# A nanobody interface with a metal-dependent transcriptional regulator

The target was a metal-dependent transcriptional regulator from the Terrabacteria group, possibly one domain of it: MSKKIYESGEMYLETILRLKETQETVRFVDIVKETKKAKSTVSQALTELKTKSFLKEGPNGELLLTKKGRKVAEDIYEKHCILTEFFIKLGVDPRIAEEDSCKFEHDISEETFQAIKKALEKGEPL

The starting binder was a 114-residue nanobody (VHH): QVQLVESGGGLVQAEGSLRLSCLVSGDYSSLNPMGWYRQAPGKQREFVARIITDSITSYADSVRGRFTISKDNSKKTLYLQMGSLQPEDTAVYYCRLFDGRIYWGQGTQVTVSS

Predicted starting complex, target first:
Amino acid sequence: MSKKIYESGEMYLETILRLKETQETVRFVDIVKETKKAKSTVSQALTELKTKSFLKEGPNGELLLTKKGRKVAEDIYEKHCILTEFFIKLGVDPRIAEEDSCKFEHDISEETFQAIKKALEKGEPL
Amino acid sequence: QVQLVESGGGLVQAEGSLRLSCLVSGDYSSLNPMGWYRQAPGKQREFVARIITDSITSYADSVRGRFTISKDNSKKTLYLQMGSLQPEDTAVYYCRLFDGRIYWGQGTQVTVSS
């Protein structure tokens, strides 16, 4: 059961980043399918992101991250990766670790994130 | 499935440079975190550098400013450019990829003579 998340530009930008790894082209319908949000909700969010210059639309409706948008997407994705690894090293099942990382990556304070990152970099626990 | 093979280690004089390579075989994603770790005799394996995507890099304090991590997705290769090498950099260097689990290479020896 997917957790309801208040609209966050970060989630949509990260979704576009991740889909581009497996698809040559990412469009509106792909975002609706991946996020499982209502079409009107996705449309409003993507329009706002375009208005704020995080996102642009290419030929045939292709969604393209701007430099500003890609920076945001990559920063969130780093948090996703680091938190997932941290939870797995604590003994959490990888599927659950990934799901929990999605819950925390948008809300974790920078101080806490950097402490977790440093802890991973200082050790190699089993 | 995924295999990592390091190369480029060897014997080098202090203040010298080396470039390590890590070839990834199997499915490779530009988004997967990759990195370098090292283990000196009698010590625990320690973090050296990490790259996530093509642009987010992190370095251990002991190597910051001297080492540069990079990758070439078209060649499925991760690199570590090591400069200003010192005897304390002597270690076996391991390539690492994270994709839901941790994959390690077999390691390549770097020896820095004074």

## The binding site

The site was mostly helical. It included the acidic target residues E21, E74, E78, E85 and E121, interspersed with less polar surface from Y77, C81, I82 and I88. In the starting design, the binder's CDR1 loop lay near E21 and Y77, CDR2 reached from E74 to K117 and E121, and CDR3 met E85 and I88. Residues are numbered sequentially along each chain, without an antibody numbering scheme.

All structures and outcomes were computed, and none was confirmed by experiment. Each variant was made from, and compared with, the best design up to that point, called the working design.

## CDR1 and CDR2 on the acidic face

The predicted interaction between the target and the S29->R/L31->K variant suffered greatly. Binder S29 had rested against target E21, and L31 against R18, E21 and Y77. The variant could not be placed reliably, so its contacts were unknown. Positive charges might seem to suit E21, but a lysine at position 31 would also replace a hydrophobic contact and sit near R18. That may have been costly, although the two mutations were not separated.

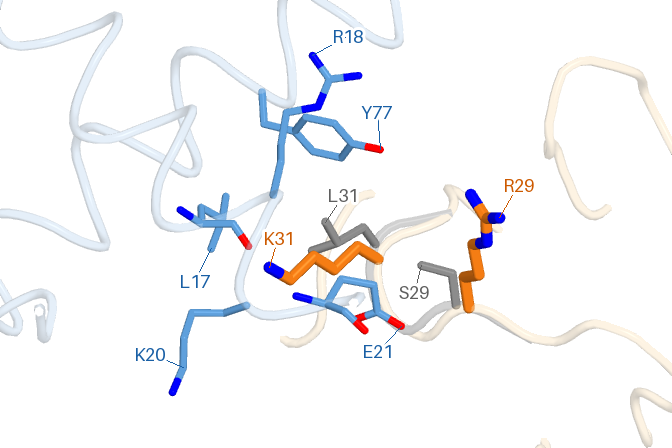
L31->K/S29->R is laid onto the earlier design's pose, with old side chains in gray, new ones in orange and target L17, R18, K20, E21 and Y77 in blue. Only one of the repeated predictions is pictured each time, with dashes for its possible hydrogen bonds; the text goes by what most predictions agree on, which may be fewer bonds.

Versus the working design, still the starting sequence, L31->F/T53->I/I56->W was predicted to bind far worse. Binder T53 had hydrogen-bonded to target E74, I56 had lain against E74 and E78, and L31 had met R18, E21 and Y77. Again no dependable pose emerged. Isoleucine cannot supply threonine's hydroxyl, and two new aromatic rings may have crowded this polar surface.

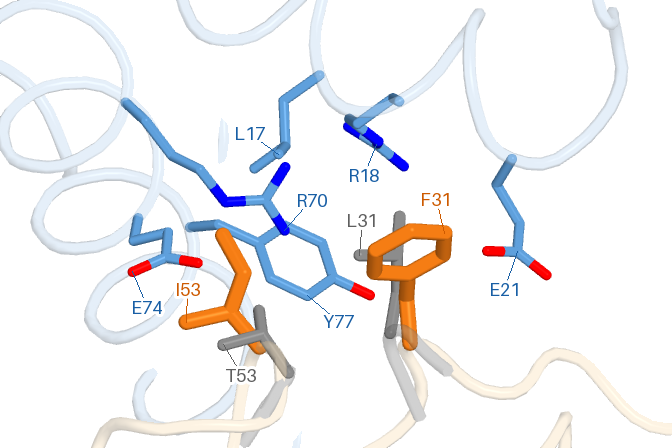
L31->F/T53->I is laid onto the earlier design's pose beside target L17, R18, E21, R70, E74 and Y77.

Carrying I56->K, the nanobody was predicted to be a stronger binder. Like the isoleucine, K56 lay against target E74 and E78, but it also reached D75 and formed salt bridges with D75 and E78. Lysine offers a hydrocarbon stem for packing and a charged tip for carboxylates, which apparently outweighed the nearby positive charge of target K71. In CDR1, binder N32 took over contacts with E21 and Y77 from L31. This variant became the working design.

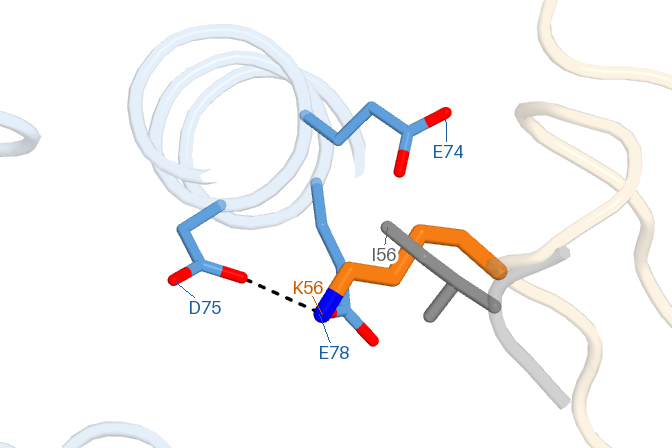
I56->K is shown with target E74, D75 and E78.

## The CDR3 edge and the surface around target Y77 and C81

The modelled complex with the binder bearing I102->V was tighter, and the mutation was kept. This CDR3 position touched target I88 both before and after losing a methylene group, while binder I52 gained a contact with I82. The smaller side chain may have let the nanobody settle differently, but the local contacts did not explain the gain.

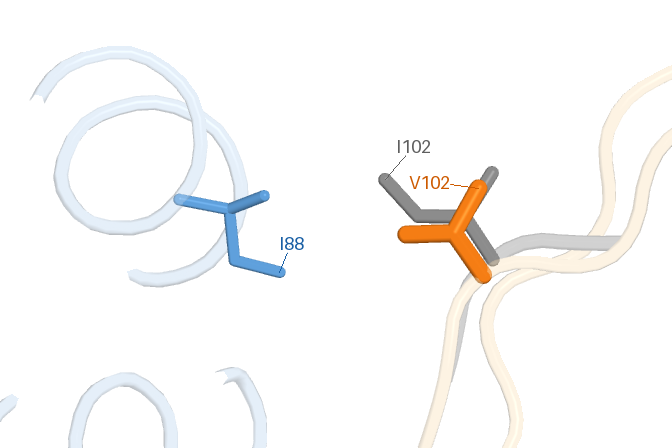
I102->V is shown with target I88.

The predicted interaction benefited from S30->L/N32->S, and both CDR1 mutations were carried forward. Binder S30 had only grazed target Y77, and L30 instead brushed E21, while shortening N32 to serine weakened its contact with Y77. The clearer change was in the residue between them: L31 gained contacts with R18 and E21 and a backbone hydrogen bond to Y77. The pair may therefore have helped by repositioning L31. Binder I52 lost its contact with I82.

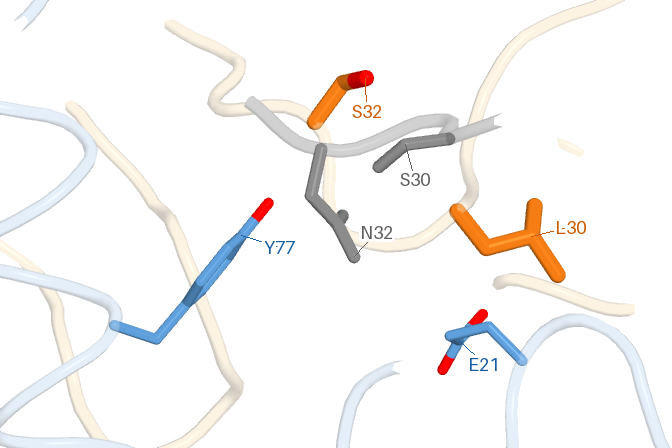
N32->S/S30->L is shown with target E21 and Y77.

Against the working design, L31->F/I52->S was computed to bind far worse. Binder L31 had nestled among target L17, R18, E21 and Y77, and I52 in CDR2 had covered Y77, E78 and C81. The variant had no trustworthy pose. Both aliphatic side chains had met Y77, so enlarging one while making the other small and polar plausibly disrupted a shared hydrophobic patch.

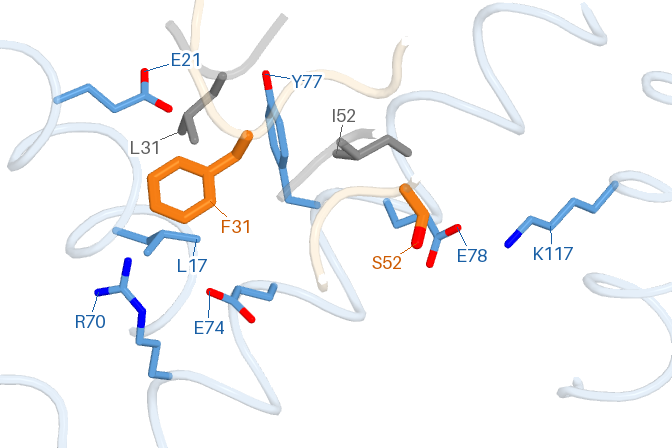
L31->F/I52->S is shown with target L17, E21, R70, E74, Y77, E78 and K117.

With P33->V/T57->I/R101->K, the nanobody was expected to be a stronger binder, and this became the working design. V33 in CDR1 kept the proline's contact with target C81, while positions 57 and 101 had no stable contact before or after. Binder F98 picked up contact with E85. Replacing proline may have relaxed the backbone while preserving a small hydrophobic side chain, but no single mutation could be credited.

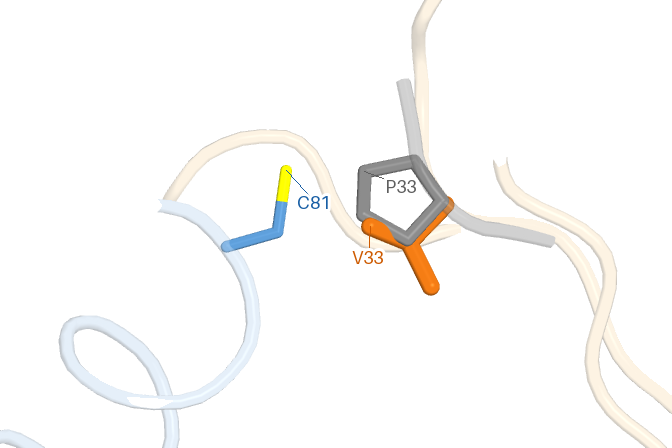
P33->V is shown with target C81.

## CDR2 between target E74 and E121

The complex formed with R50->M was predicted to be looser than that of the working design. Binder R50 had leaned on target I82 and formed a salt bridge with E121, and methionine retained only the I82 contact. A wholly nonpolar side chain seemed a poorer match for a spot where hydrophobic and charged surfaces meet.

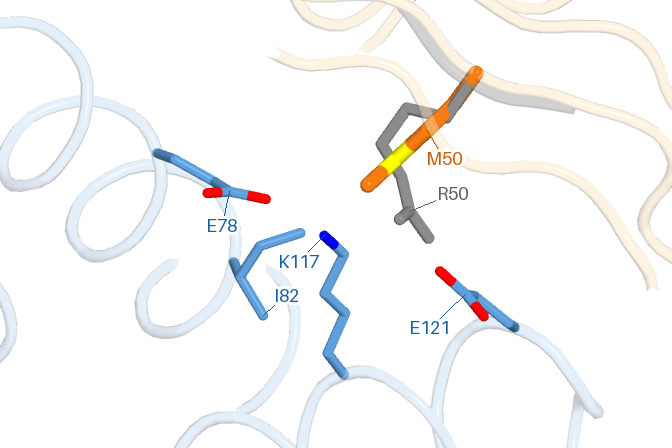
R50->M is shown with target E78, I82, K117 and E121.

The modelled interaction with the T53->H/F98->L variant suffered heavily. Binder T53 had touched target E74, whereas H53 reached L17, E21 and Y77 and hydrogen-bonded to E21. Binder I52 also gained I82. In CDR3, however, F98 had covered T84, E85 and I88, and leucine only skimmed E85. Losing the broad aromatic contact may have outweighed the additions, or the histidine may itself have been unfavorable. New contacts alone did not ensure a better result.

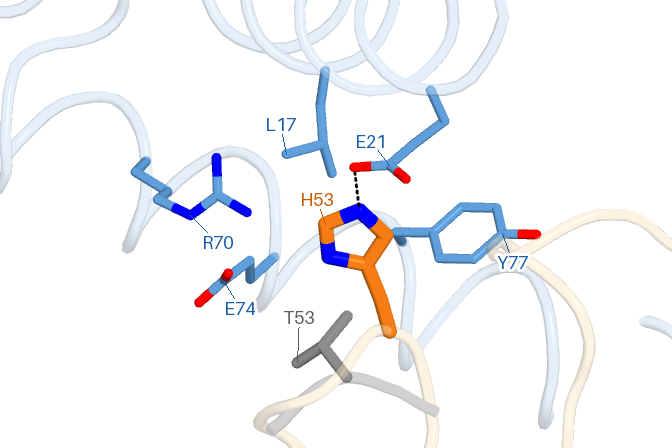
T53->H is shown with target L17, E21, R70, E74 and Y77.

Relative to the working design, K56->S was predicted to bind far worse. Serine kept a contact with target E78 but lost E74, D75 and the salt bridges, and binder R45 in the framework lost contact with P125. Together with the earlier gain from lysine, this single mutation suggested that position 56 needed both reach and positive charge to engage the acidic cluster.

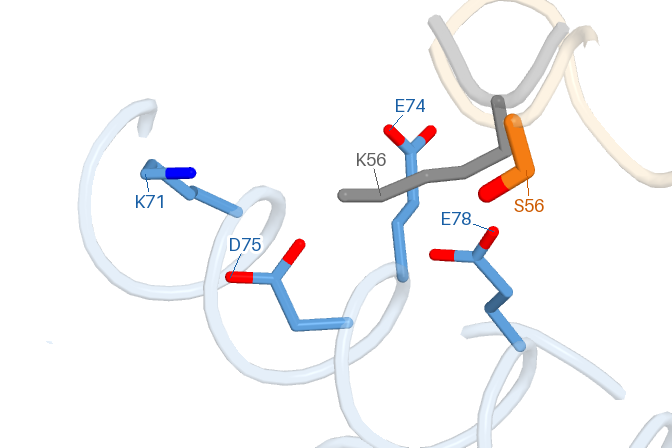
K56->S is shown with target K71, E74, D75 and E78.

## CDR1 beside target E21

Carrying L30->F, the nanobody was about the same in predicted strength, and leucine was retained. In this comparison, binder L30 lay against target E21 and hydrogen-bonded to it through the backbone, whereas F30 made only a glancing contact. That the loss cost so little suggested a peripheral position able to accept either large hydrophobic residue.

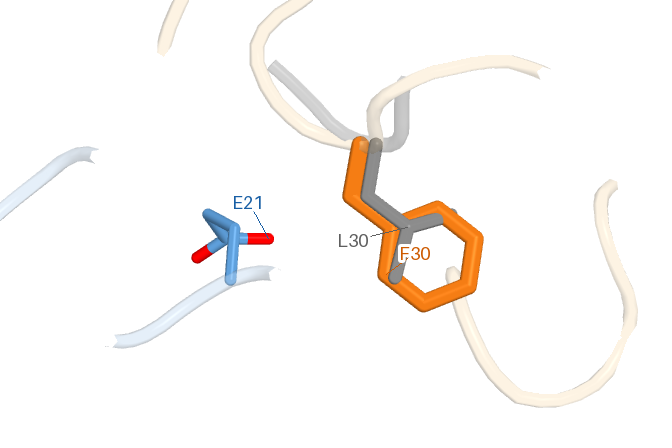
L30->F is shown with target E21.

The computed complex with L31->I/S58->G was looser. Binder I31 preserved the contacts with target R18, E21 and Y77, including the backbone hydrogen bond, but no longer reached L17. In CDR2, glycine removed the hydrogen bond from S58 to target K117. Either the different branching of isoleucine or the missing hydroxyl could have accounted for the decline.

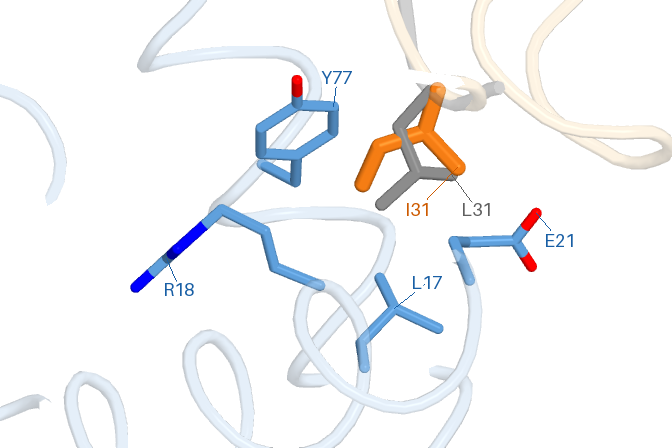
L31->I is shown with target L17, R18, E21 and Y77.

## Binder position 50 and the surrounding loops

The predicted interaction suffered greatly with R50->L. Leucine held neither the arginine's contact with target I82 nor its salt bridge with E121. More distant contacts also disappeared, between binder L31 and target L17 and between binder Q44 and target E124. A shorter, branched, nonpolar side chain apparently failed to span the gap and may have shifted the whole nanobody.

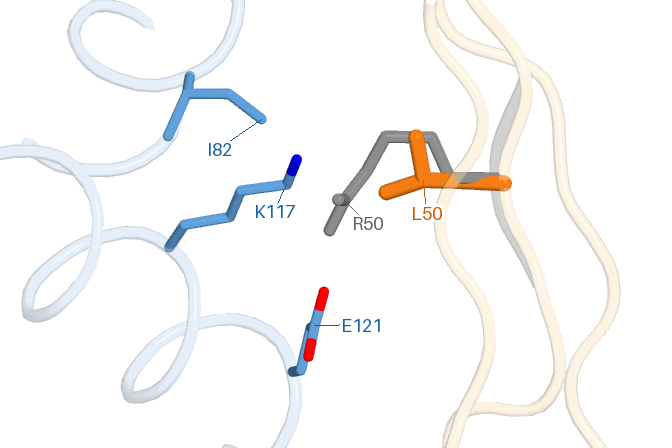
R50->L is shown with target I82, K117 and E121.

Versus the working design, K56->L/F98->V/V102->A was expected to bind worse. Binder L56 touched target E74 and E78, as the original isoleucine had, but formed no salt bridges, and neighboring S55 lost its hydrogen bond to E74. In CDR3, V98 gave up T84, E85 and I88, and A102 lost L126, which V102 contacted in the working design. Each mutation removed interactions, so the cost could not be apportioned.

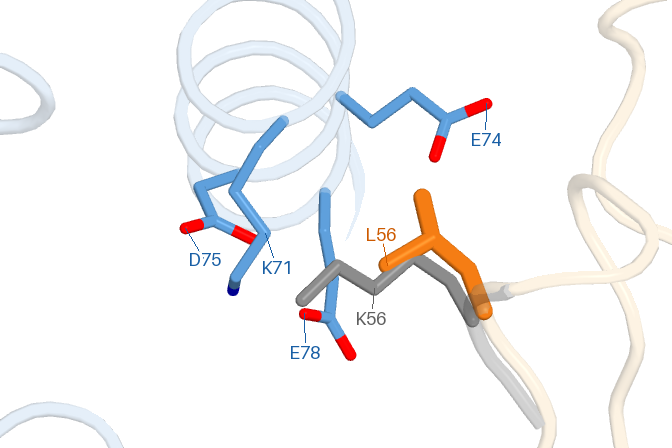
K56->L is shown with target K71, E74, D75 and E78.

Bearing R50->G/T53->I/G100->S, the nanobody was predicted to be a much weaker binder. G50 had no lasting contact with the target, and binder L31 and Q44 again lost L17 and E124, respectively. Binder I53 kept E74 and added Y77, I52 gained I82, and S100 in CDR3 remained in faint contact with I88. Removing the arginine was a plausible main cause, given the similar losses with R50->L, although it was not isolated here.

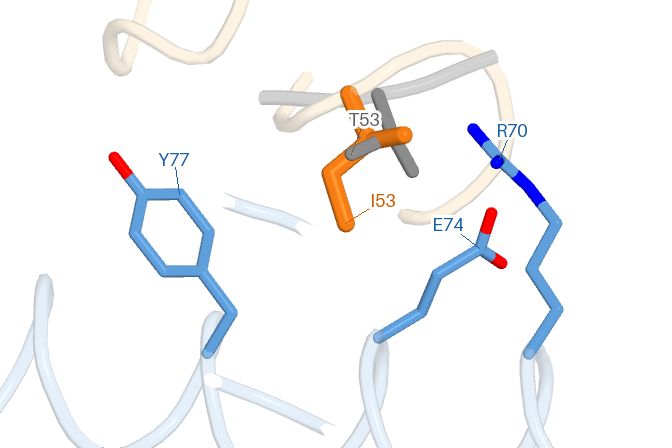
T53->I is shown with target R70, E74 and Y77.

The complex with L30->N/G100->A was modelled as looser. Binder N30 only brushed target E21 and Y77, without the backbone hydrogen bond of L30, and adjacent L31 lost L17, R18 and E21. A new hydrogen bond from binder S32 to Y77 and a contact from I52 to I82 did not make up for this. A100, like the glycine, scarcely met I88 and P94, so a rearranged CDR1 seemed the likelier explanation.

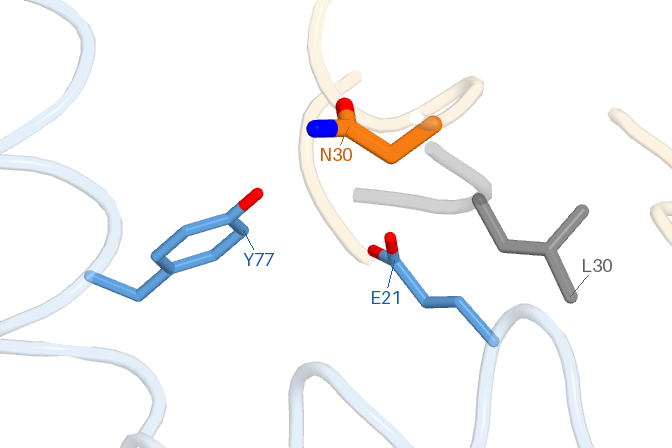
L30->N is shown with target E21 and Y77, with the old binder laid onto the new pose.

The predicted interaction was essentially unaffected by R50->H, and arginine stayed in the working design. Histidine made only light contact with target I82 and K117 and had no salt bridge to E121. Binder Q44 also lost E124, and I52 lost C81. The contacts did not explain this tolerance, but the result implied that the salt bridge was dispensable when a sizeable polar side chain occupied the position.

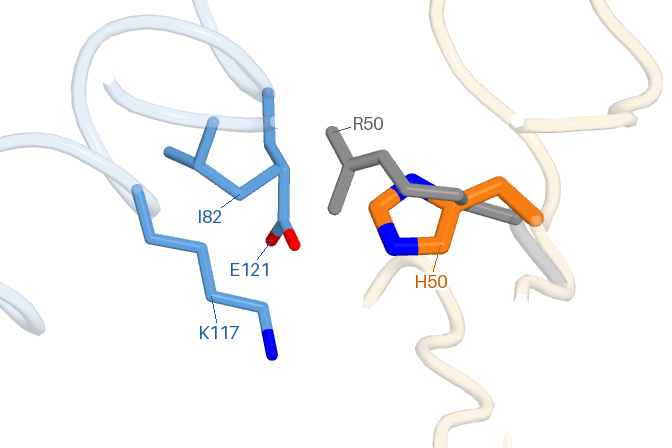
R50->H is shown with target I82, K117 and E121.

Compared with the working design, S29->T/R50->S was computed to bind worse. Binder position 29 merely exchanged a marginal contact with target E21 for one with Y77. S50 had no persistent contact, binder Y37 and R45 both lost P125, and I52 lost C81. Serine is polar but was probably too small to replace arginine, though a contribution from T29 could not be excluded.

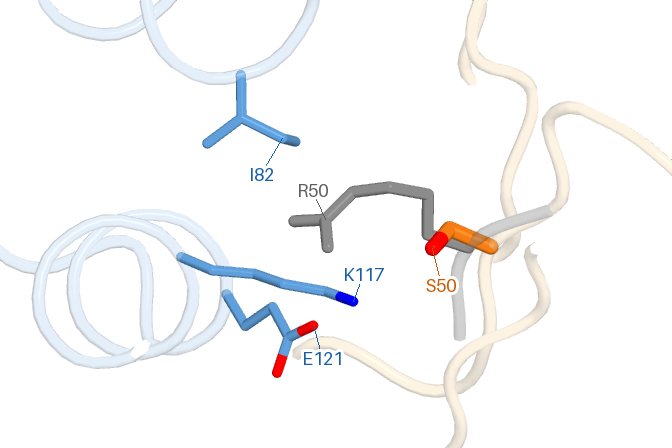
R50->S is shown with target I82, K117 and E121.

## The interface as a whole

The best design carried S30->L/N32->S/P33->V/I56->K/T57->I/R101->K/I102->V and had this sequence: QVQLVESGGGLVQAEGSLRLSCLVSGDYSLLSVMGWYRQAPGKQREFVARIITDSKISYADSVRGRFTISKDNSKKTLYLQMGSLQPEDTAVYYCRLFDGKVYWGQGTQVTVSS

It was predicted to bind far better than the starting nanobody, and its interface was modelled with confidence. The framework took part alongside the CDRs. Binder F47 met target E121, while Y37, R45 and W104 gathered around P125. Binder Q44 hydrogen-bonded to E124, and W104 to the backbone of L126.

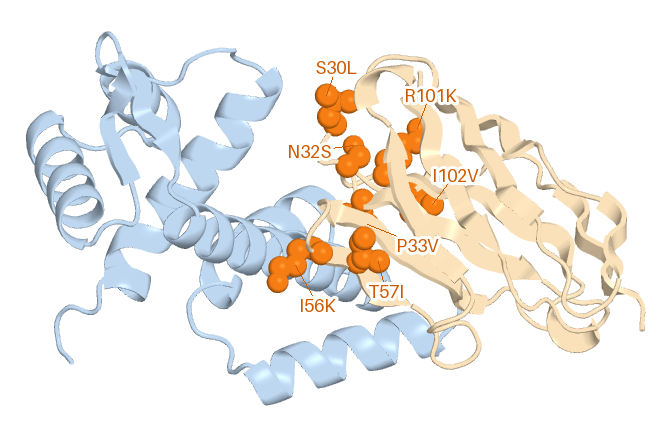
The whole final complex is shown with the target in pale blue, the binder in pale orange and side chains that differ from the start as orange spheres.

The predictions most clearly favored a long, positively charged side chain at binder position 56, where lysine paired with target D75 and E78. At position 50, facing I82 and E121, they favored a large polar residue, with arginine and histidine about equal. Evidence from combined mutations supported leucine at 31 and isoleucine at 52 around target Y77, a large hydrophobic residue at 30, and phenylalanine at 98 over T84, E85 and I88. Valine suited position 102 and was compatible with position 33. The best design also retained polar links from binder S55, S58 and R96 to target E74, K117 and E85, respectively, though none was tested alone.

The predictions disfavored aliphatic or very small residues at position 50 and the removal of charge at 56. Variants that replaced L31 or T53, or shrank I52 or F98, also fared poorly, always in company with other mutations. Overall, the predictions favored a binder that directed positive charge at the target's acidic cluster while preserving the hydrophobic contacts nearby.